Antibody Fv variants against a Peptidase S24/S26A/S26B/S26C domain-containing protein

The target is a Peptidase S24/S26A/S26B/S26C domain-containing protein: MQVQYLGPLMLGLGHPALTGYDLNSFPPSCYAVELGPAAGCEGPLIEGDVLIVDEDRLPTHEDLIVAKLEGEHLLGRVWRIGGRVRLIPLQGHESLFVSGEALRGVVVSQARRYVS

Starting Fv, numbered sequentially along each chain: VH: EVQLLESGGGLVQPGGSLRLSCAASGFTFSNYFMSWVRQAPGKGLEWVSSINFDNSSTYYADSVKGRFTISRDNSKNTLYLQMNSLRAEDTAVYYCARDFDRNIVEAVPFDVWGQGTTVTVSS VL: QAVLTQPASLSASPGASASLTCTLRSGISVGSYGIYWYQQKPGSPPQYLLRYRSDFFKQQGSGVPSRFSGSKDASANAGILLISGLQSEDEADYYCMILLPNSFVFGGGTKLTVL

In silico complex, binder last:
Amino acid sequence: MQVQYLGPLMLGLGHPALTGYDLNSFPPSCYAVELGPAAGCEGPLIEGDVLIVDEDRLPTHEDLIVAKLEGEHLLGRVWRIGGRVRLIPLQGHESLFVSGEALRGVVVSQARRYVS
Amino acid sequence: EVQLLESGGGLVQPGGSLRLSCAASGFTFSNYFMSWVRQAPGKGLEWVSSINFDNSSTYYADSVKGRFTISRDNSKNTLYLQMNSLRAEDTAVYYCARDFDRNIVEAVPFDVWGQGTTVTVSS
Amino acid sequence: QAVLTQPASLSASPGASASLTCTLRSGISVGSYGIYWYQQKPGSPPQYLLRYRSDFFKQQGSGVPSRFSGSKDASANAGILLISGLQSEDEADYYCMILLPNSFVFGGGTKLTVL
């Protein structure tokens, strides 16, 4: 699914969905992405949602992560099986094992603007 | 081929003004943060300013805040730096640099650089 | 005290290794930051080399040889650029950089000479 990189939180992001967030409370390793039109329109994540991702956090079971695979960025849930990480994508239908080089971080917060 | 071409440098007296331009080609300009980085003669690199994908967020080094204004025109694929109240310490080669890519999670800052334009502030 | 401190120069022989340090100011822990490295040859603009946060979170620039690698020395509070198998083309200025709140900060640079 396409995401739009908003930049590292340390730049002091001015995105409307992040209004009222204490961005200084997040580690320097955090960055933000916005879900584009091709994101799933049902369930907990929809177009326009902003995800705060910690690139320096190793995933634990059931974490939502960003991974890069074959030039694409995938959002998915993590299952740890025998010390390996299995990604269950939020869109699509096949799970796969991912290497450390493919990991782009763990989602630690989600923001959505409900007012215009 | 990705290219950045700076222009508008020259000799100016202290307190004067200059406007630098950077023409971008070979990539989708509106997908990138853009930055200015300068290098005084015989010295190291100093970040000057950055701008997000449009004109809504701008960032400045403390040494240039209040004097320099970064802007961009995405319809012309052009980055600008308006430099006012110039000082001798602003003498440098000014590089245009491509910064974060909107489409790549955790893109690398300053991955493409122009050849630079020289600004000399001297009486 | 400068935010990032690099030695002004370093010399090494062809085929040897060079270890370029980038020391963070007291009060800024190297463990918290990704360290970016840039190479600049005489008369040319800089080029991106690599980023190192940890062995798990690192990235090599496109076309950058694997003999360039990053690491950290926590006891020295420093990022390190290691260049192994030195070649004459590696003679250049090398800059480290980190992202701080609302800013990008470069080190002063190290001139590497290959003799």
């Amino acid at each position: 699914m396409q995401v739009q990189y908003l930049g590292p939180l340390m730049l002091g992001l001015g995105h409307p969905a992040l209004t009222g967030y204490d961005l200084n409370s997040f580690p320097p390793s955090c960055y933000a992405v916005e879900l584009g039109p091709a994101a799933g329109c049902e369930g907990p994540l929809i177009e326009g949602d902003v995800l705060i991702v910690d690139e320096d956090r190793l995933p634990t079971h059931e974490d939502l992560i960003v991974a890069k695979l074959e030039g694409e960025h995938l959002l998915g849930r993590v299952w740890r099986i025998g010390g390996r990480v299995r990604l269950i994508p939020l869109q699509g239908h096949e799970s796969l094992f991912v290497s450390g080089e493919a990991l782009r971080g763990v989602v630690v917060s989600q923001a959505r603007r409900y007012v215009s | 081929e990705v290219q950045l071409l700076e222009s508008g440098g020259g000799l100016v007296q202290p307190g004067g003004s200059l406007r630098l331009s950077c023409a971008a080609s070979g990539f989708t300009f509106s997908n990138y943060f853009m930055s200015w980085v300068r290098q005084a003669p015989g010295k190291g690199l100093e970040w000057v300013s950055s701008i997000n994908f449009d004109n809504s967020s701008t960032y400045y080094a403390d040494s240039v805040k209040g004097r320099f204004t970064i802007s961009r025109d995405n319809s012309k694929n052009t980055l600008y730096l308006q430099m006012n109240s110039l000082r001798a310490e602003d003498t440098a080669v000014y590089y245009c640099a491509r910064d974060f890519d909107r489409n790549i999670v955790e893109a690398v800052p300053f991955d493409v650089w122009g050849q630079g334009t020289t600004v000399t502030v001297s009486s | 005290q400068a935010v990032l401190t690099q030695p002004a120069s370093l010399s090494a022989s062809p085929g040897a290794s060079a270890s370029l340090t980038c020391t963070l100011r007291s009060g800024i822990s190297v463990g918290s930051y990704g360290i970016y490295w840039y190479q600049q040859k005489p008369g040319s603009p800089p080029q991106y080399l690599l980023r190192y946060r940890s062995d798990f979170f690192k990235q090599q620039g496109s076309g950058v040889p694997s003999r360039f690698s990053g690491s950290k020395d926590a006891s020295a509070n420093a990022g390190i650029l290691l260049i192994s198998g030195l070649q004459s083309e590696d003679e250049a200025d090398y800059y480290c950089m980190i992202l701080l709140p609302n800013s990008f900060v470069f080190g002063g640079g190290t001139k590497l000479t290959v003799l």

All structures and outcomes described here are computed predictions, not experimental measurements.

Trial 1. The edits are heavy-chain I104S/light-chain R53L. In the starting design, the initial baseline, I104 in CDR-H3 grazes target Y5 and H73, while R53 in CDR-L2 lies against target S29, E55 and D56 and forms a salt bridge with E55. The pair makes for a far worse predicted binder and is not kept. The variant cannot be placed reliably on the target, so its contacts are unknown. Removing a positive charge beside two acidic residues is a plausible cause, although the serine may also contribute.

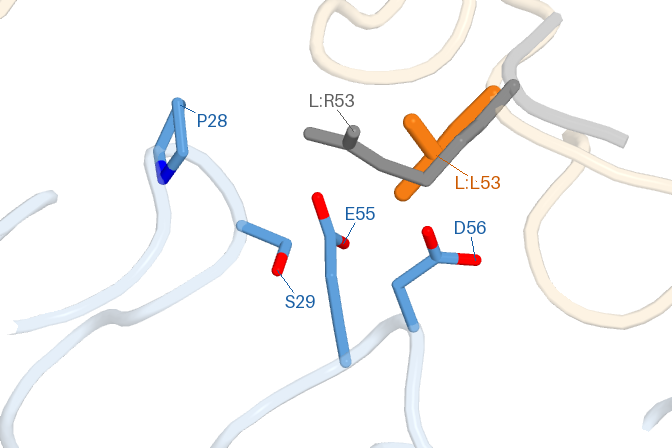
Light-chain R53L, superposed on the earlier design's pose, with the old side chain in gray, the new one in orange and target P28, S29, E55 and D56 in blue. Here and below, any dashes link polar atoms that lie close in one sampled model; the text follows the consensus of the predictions, so the two can differ.

Trial 2. Light-chain Y33N replaces a CDR-L1 tyrosine that rests on target M10 and P28. Modeling suggests that the edit greatly loosens binding, and the baseline stands. No dependable binding geometry emerges. Asparagine is shorter and more polar than tyrosine, and probably cannot cover the nonpolar surface that methionine and proline offer to an aromatic ring.

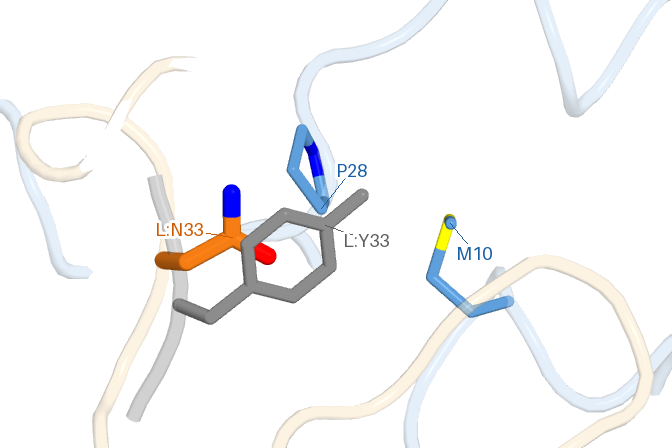
Light-chain Y33N with target M10 and P28.

Trial 3. Light-chain F57V alters a CDR-L2 phenylalanine that contacts target E55, D56 and L58. The expected result is a large gain in affinity, and the variant becomes the baseline. Valine touches only target E55, and elsewhere heavy-chain R102 loses its hydrogen bond to target Q4. These losses do not explain the gain. One possibility is that a bulky hydrophobic ring fits poorly beside carboxylates, which favor water or polar partners.

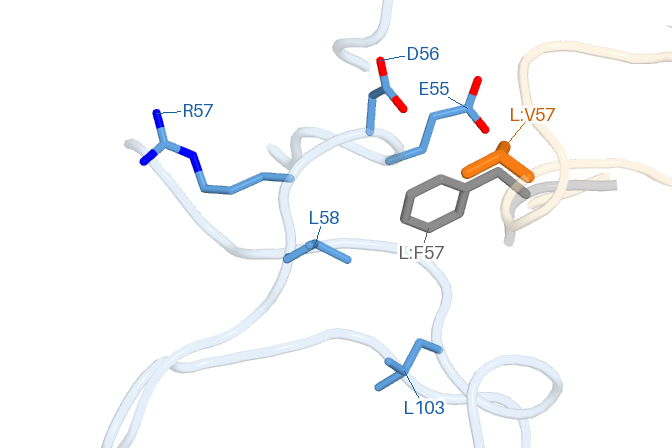
Light-chain F57V with target E55, D56, R57, L58 and L103.

Trial 4. The edits are heavy-chain V105F/light-chain N102F. V105 in CDR-H3 sits among target Y31, V66, H73 and R104, and N102 in CDR-L3 makes a backbone-to-backbone hydrogen bond with target M10. In short, the prediction is far worse, and neither edit is retained. The modeled complex is too uncertain to assign contacts. Phenylalanine may overfill the space that valine occupies, but the two edits cannot be separated here.

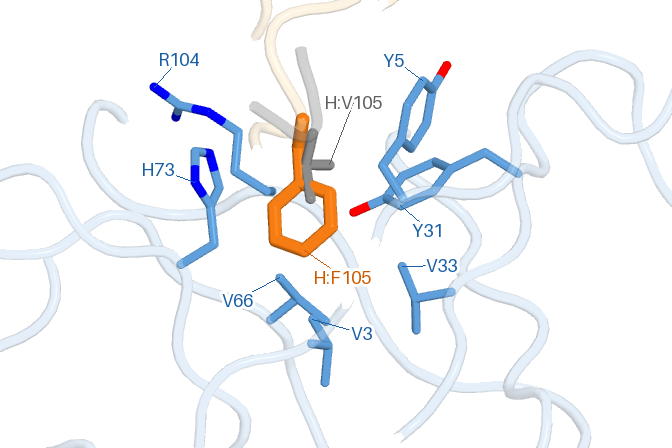
Heavy-chain V105F with target Y31, V66, H73, R104 and neighboring residues.

Trial 5. Heavy-chain E106G/light-chain R53Q changes two charged residues. E106 in CDR-H3 packs against target R104 and forms a salt bridge with it, while R53 pairs with target E55 and also touches S29 and D56. Against the target, the edits make for a worse predicted binder, leaving the baseline as it is. Glycine only brushes target Y5, and glutamine contacts and hydrogen-bonds to target D56. New hydrogen bonds also join heavy-chain Y59 to the backbone of target L11, and light-chain S54 to target D56. These neutral interactions apparently do not make up for the lost charge pairing.

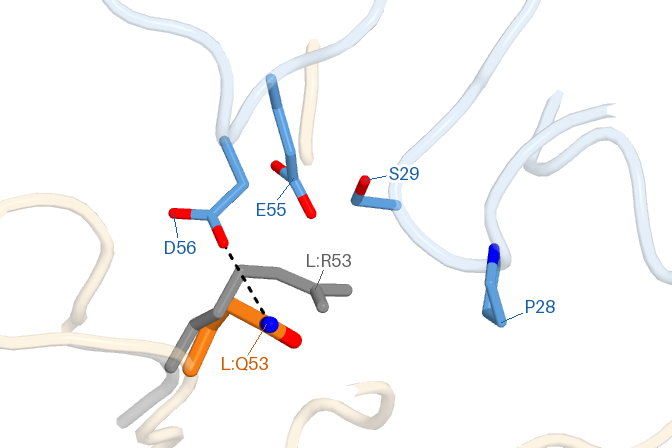
Light-chain R53Q with target P28, S29, E55 and D56.

Trial 6. Heavy-chain V105I adds one carbon to the side chain lying among target Y31, V66, H73 and R104. The modeled complex suggests that binding is essentially unchanged, so the baseline keeps valine. Isoleucine still meets target Y31, H73 and R104, and touches V33 in place of V66. The site seems to tolerate a slightly larger branched aliphatic residue without rewarding it.

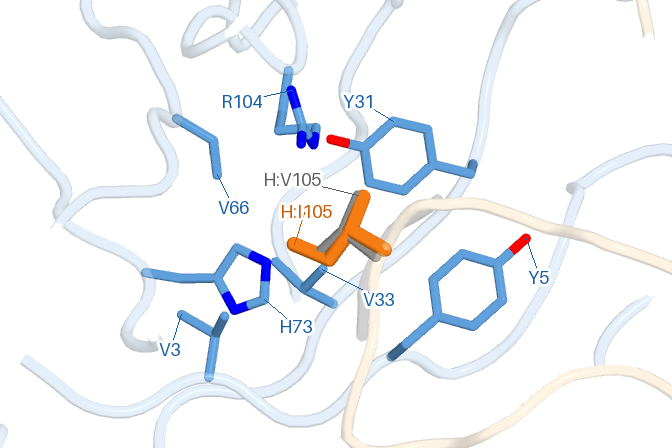
Heavy-chain V105I with target Y31, V33, V66, H73 and R104.

Trial 7. The edits are heavy-chain N55G/light-chain N102R. N55 in CDR-H2 has no persistent contact with the target, and N102 bonds through its backbone to that of target M10. A gain in affinity is predicted, and both edits enter the baseline. Glycine likewise makes no lasting contact, and arginine preserves the backbone bond. Elsewhere, heavy-chain F53 now meets target Y5, and heavy-chain Y59 hydrogen-bonds to the backbone of target G12. The benefit may come from a small shift in how the loops settle, and cannot be assigned to either edit alone.

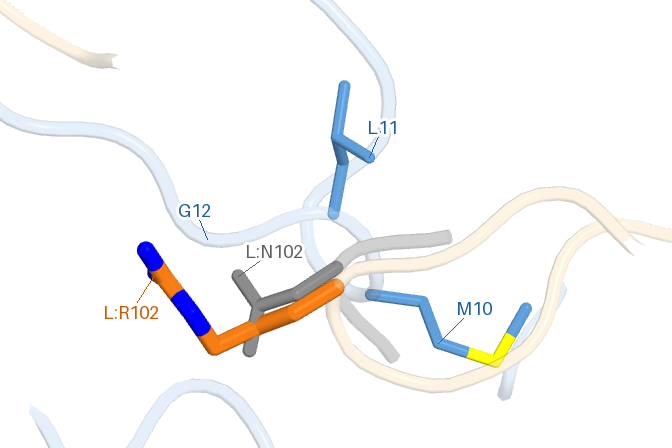
Light-chain N102R with target M10, L11 and G12.

Trial 8. Heavy-chain F100W/light-chain P101N changes both CDR3 loops. F100 lies against target Y5 and P8, and P101 against target M10. In a word, the computed outcome is worse, and the pair is dropped. Tryptophan keeps the old contacts and reaches target L11, as light-chain R102 now does, but asparagine scarcely meets target M10. Light-chain Y33 also loses target M10, and heavy-chain F53 loses target Y5. Poorer coverage of the methionine is a likely cost, whether it stems from removing the rigid proline or from accommodating the larger ring.

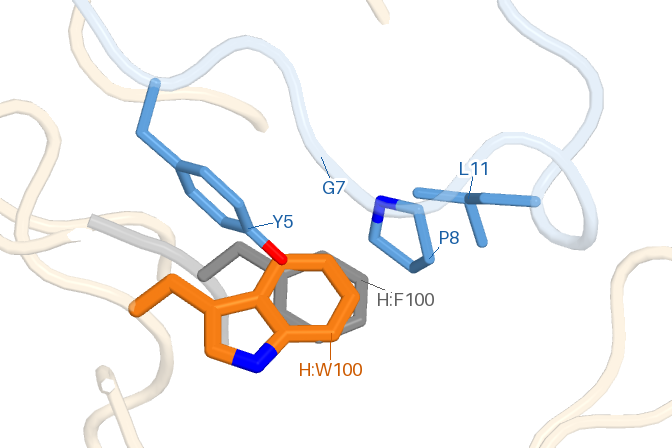
Heavy-chain F100W with target Y5, G7, P8 and L11.

Trial 9. Heavy-chain I104L moves the branch point of a side chain that skims target Y5, K68 and H73. The edit makes for a binder of about the same predicted strength and is not carried forward. Leucine packs more fully against target H73, but no longer brushes Y5 or K68. This side chain probably lies at the margin of the interface, where the two isomers serve about equally.

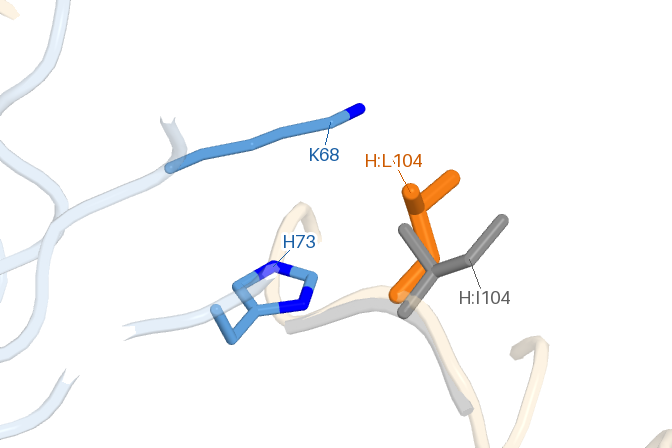
Heavy-chain I104L with target K68 and H73.

Trial 10. The edits are light-chain R53K/L99I. In the baseline, R53 touches target S29 and D56 and forms a salt bridge with E55, while L99 in CDR-L3 rests on target P8 and M10. The modeled complex suggests looser binding, and the baseline is retained. Isoleucine keeps leucine's partners, whereas lysine gives up target S29 and moves the salt bridge to D56. Heavy-chain F33 also loses contact with target L11. The contacts point toward the lysine as the cause, though this trial does not isolate it.

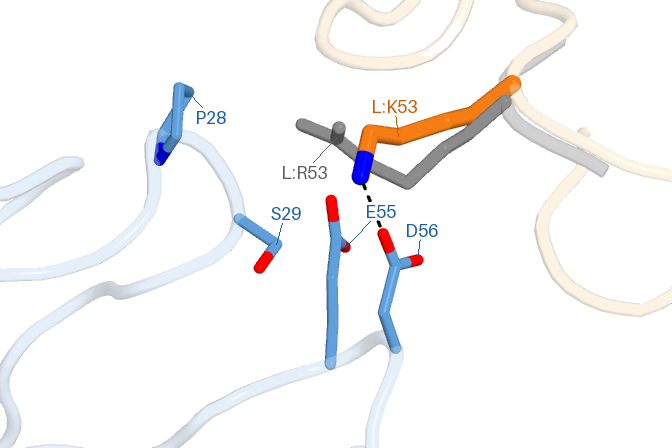
Light-chain R53K with target P28, S29, E55 and D56.

Trial 11. The edits are heavy-chain F33L/I104M. F33 in CDR-H1 sits against target L11, and I104 lightly touches target Y5, K68 and H73. The expected result is a loss in affinity, so neither is adopted. Leucine contacts target L13 instead of L11, while methionine makes the same glancing contacts as isoleucine. Heavy-chain Y59 gains target L13 and light-chain R53 adds packing against target E55, but heavy-chain F53 leaves target Y5. Taking the aromatic ring away from target L11 is a plausible reason, although an effect of methionine is not excluded.

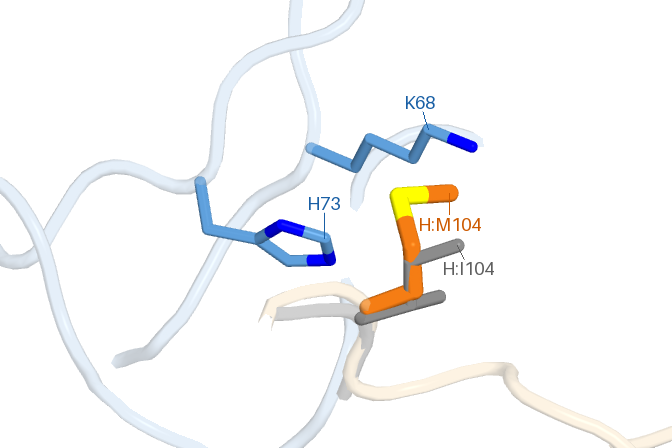
Heavy-chain I104M with target K68 and H73.

Trial 12. Heavy-chain R102V/V105Y alters CDR-H3 twice. R102 lies along target Q4 and makes a backbone-to-backbone hydrogen bond with target Y5, and V105 contacts target Y5, Y31, H73 and R104. Put briefly, the prediction is far worse, and the baseline stays. The new valine preserves arginine's contacts. Tyrosine packs against target Y5, Y31 and R104, hydrogen-bonds to E55 and has a backbone hydrogen bond with H73. Light-chain R53 adds packing against target E55, but packing is lost between heavy-chain E106 and target R104, and between heavy-chain F53 and target Y5. These changes do not fully explain so large a drop. As in trial 4, a ring at heavy-chain position 105 may be too bulky, but the lost arginine charge could also matter.

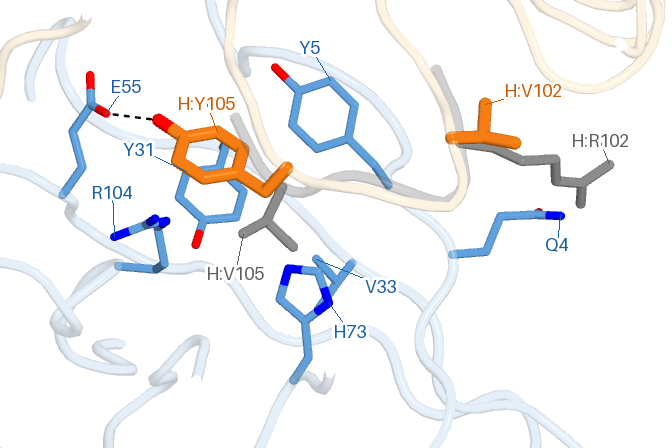
Heavy-chain R102V/V105Y with target Q4, Y5, Y31, E55, H73 and R104.

Trial 13. Light-chain R53K is made alone, replacing the arginine that touches target S29 and D56 and pairs with E55. It makes for a worse predicted binder, and arginine is kept. As in trial 10, lysine contacts only target D56 and forms its salt bridge there. Positive charge alone therefore seems insufficient. Arginine's longer reach and broad guanidinium group probably let it engage target E55 while still lying against S29 and D56.

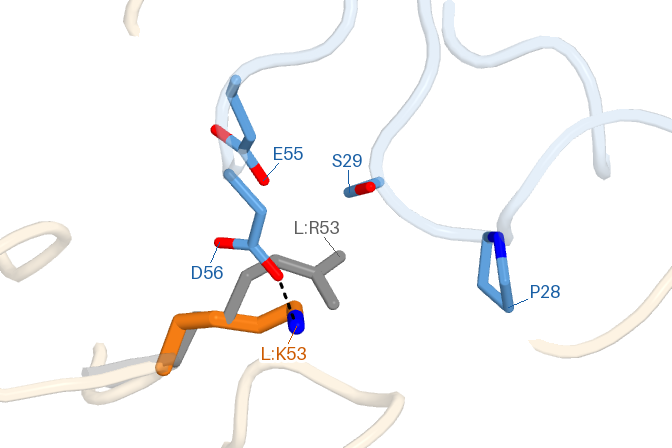
Light-chain R53K as a single edit, with target P28, S29, E55 and D56.

Trial 14. Heavy-chain P109F/D111A changes two CDR-H3 residues, neither in steady contact with the target. The modeled complex suggests tighter binding, and both edits join the baseline. Phenylalanine reaches target P8 and L11, while alanine stays out of contact. Heavy-chain F100 exchanges target P8 for L6 and G7, and heavy-chain V105 gains a backbone hydrogen bond with target R104. The contacts of heavy-chain F53 and Y59 gained in trial 7 disappear. Added hydrophobic packing is a likely reason for the gain, but removing proline or aspartate may also reshape the loop, so the credit belongs to the pair.

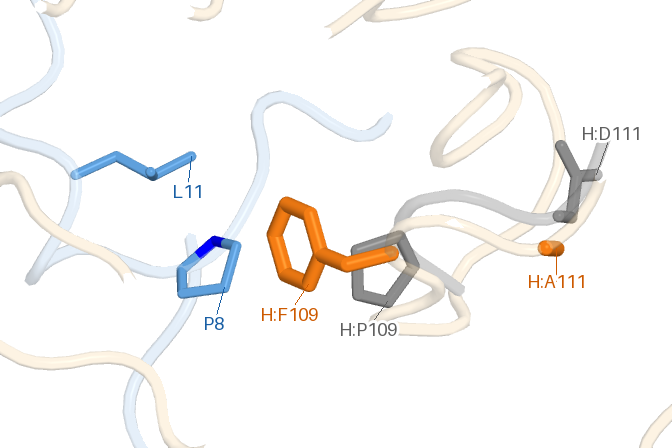
Heavy-chain P109F/D111A with target P8 and L11.

Trial 15. The edits are heavy-chain F33L/light-chain R53N. F33 rests on target L11, and R53 spans target S29, E55 and D56, with its salt bridge to E55. A loss in affinity is predicted, and the baseline is unchanged. Leucine only grazes target L11, and asparagine makes just a hydrogen bond to target D56. Light-chain S32 gains target P28, but heavy-chain F109 loses target L11 and light-chain R102 loses its hydrogen bond to that residue's backbone. Weaker engagement of both the leucine and the acidic patch probably contributes, in line with the earlier trials at these positions.

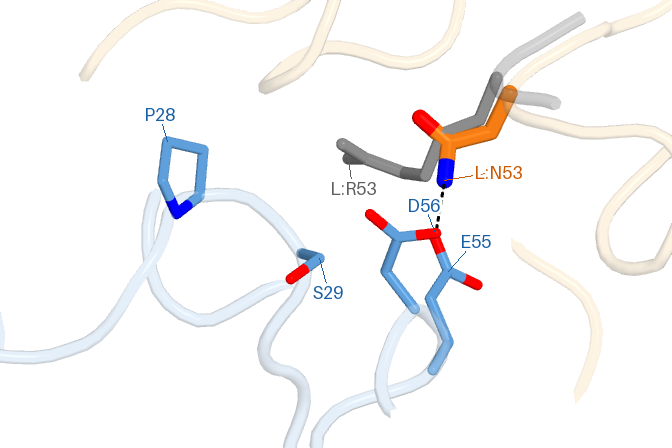
Light-chain R53N with target P28, S29, E55 and D56.

The best design overall is that of trial 14, which carries heavy-chain N55G/P109F/D111A and light-chain F57V/N102R. It is predicted to bind far better than the starting design, and its interface is modeled with confidence.

Final Fv: VH: EVQLLESGGGLVQPGGSLRLSCAASGFTFSNYFMSWVRQAPGKGLEWVSSINFDGSSTYYADSVKGRFTISRDNSKNTLYLQMNSLRAEDTAVYYCARDFDRNIVEAVFFAVWGQGTTVTVSS VL: QAVLTQPASLSASPGASASLTCTLRSGISVGSYGIYWYQQKPGSPPQYLLRYRSDFVKQQGSGVPSRFSGSKDASANAGILLISGLQSEDEADYYCMILLPRSFVFGGGTKLTVL

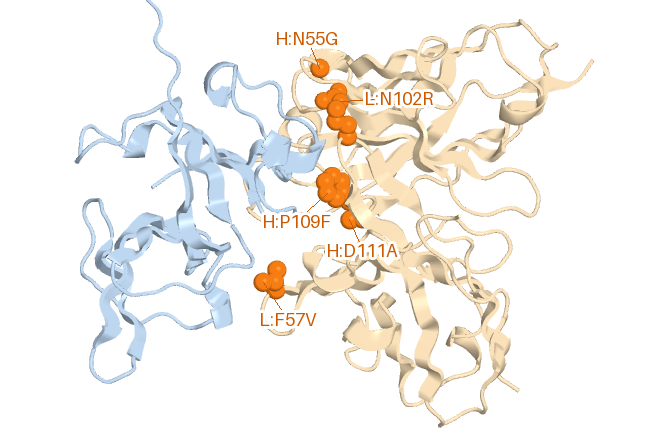
The whole final complex, with the target in pale blue, the binder in pale orange and side chains that differ from the start as orange spheres.

The predictions favor a binder that covers the target segment from Y5 to L11 with aromatic and aliphatic side chains. Heavy-chain F33, Y59, F100 and F109 and light-chain F104 gather around target L11. Light-chain L99 covers target P8 and M10, and light-chain Y33 bridges target M10 and P28. Backbone hydrogen bonds hold the same segment, from heavy-chain R102 to target Y5 and from light-chain R102 to target M10. In the final model, the latter arginine also bonds to the backbone of target L11 and G12.

At the acidic patch of target E55 and D56, the predictions favor arginine at light-chain position 53, which joins light-chain R51 in pairing with E55, and valine over phenylalanine at light-chain position 57. Against target Y31, H73 and R104, they favor a compact branched residue, valine or isoleucine, at heavy-chain position 105. Heavy-chain position 104 accepts isoleucine or leucine.

The clearest changes to avoid are trading light-chain Y33 for a small polar residue such as asparagine and replacing light-chain R53, even with lysine. On the evidence of paired edits only, the predictions also disfavor aromatic residues at heavy-chain position 105, heavy-chain F33L or E106G, and changes that loosen the packing around target M10.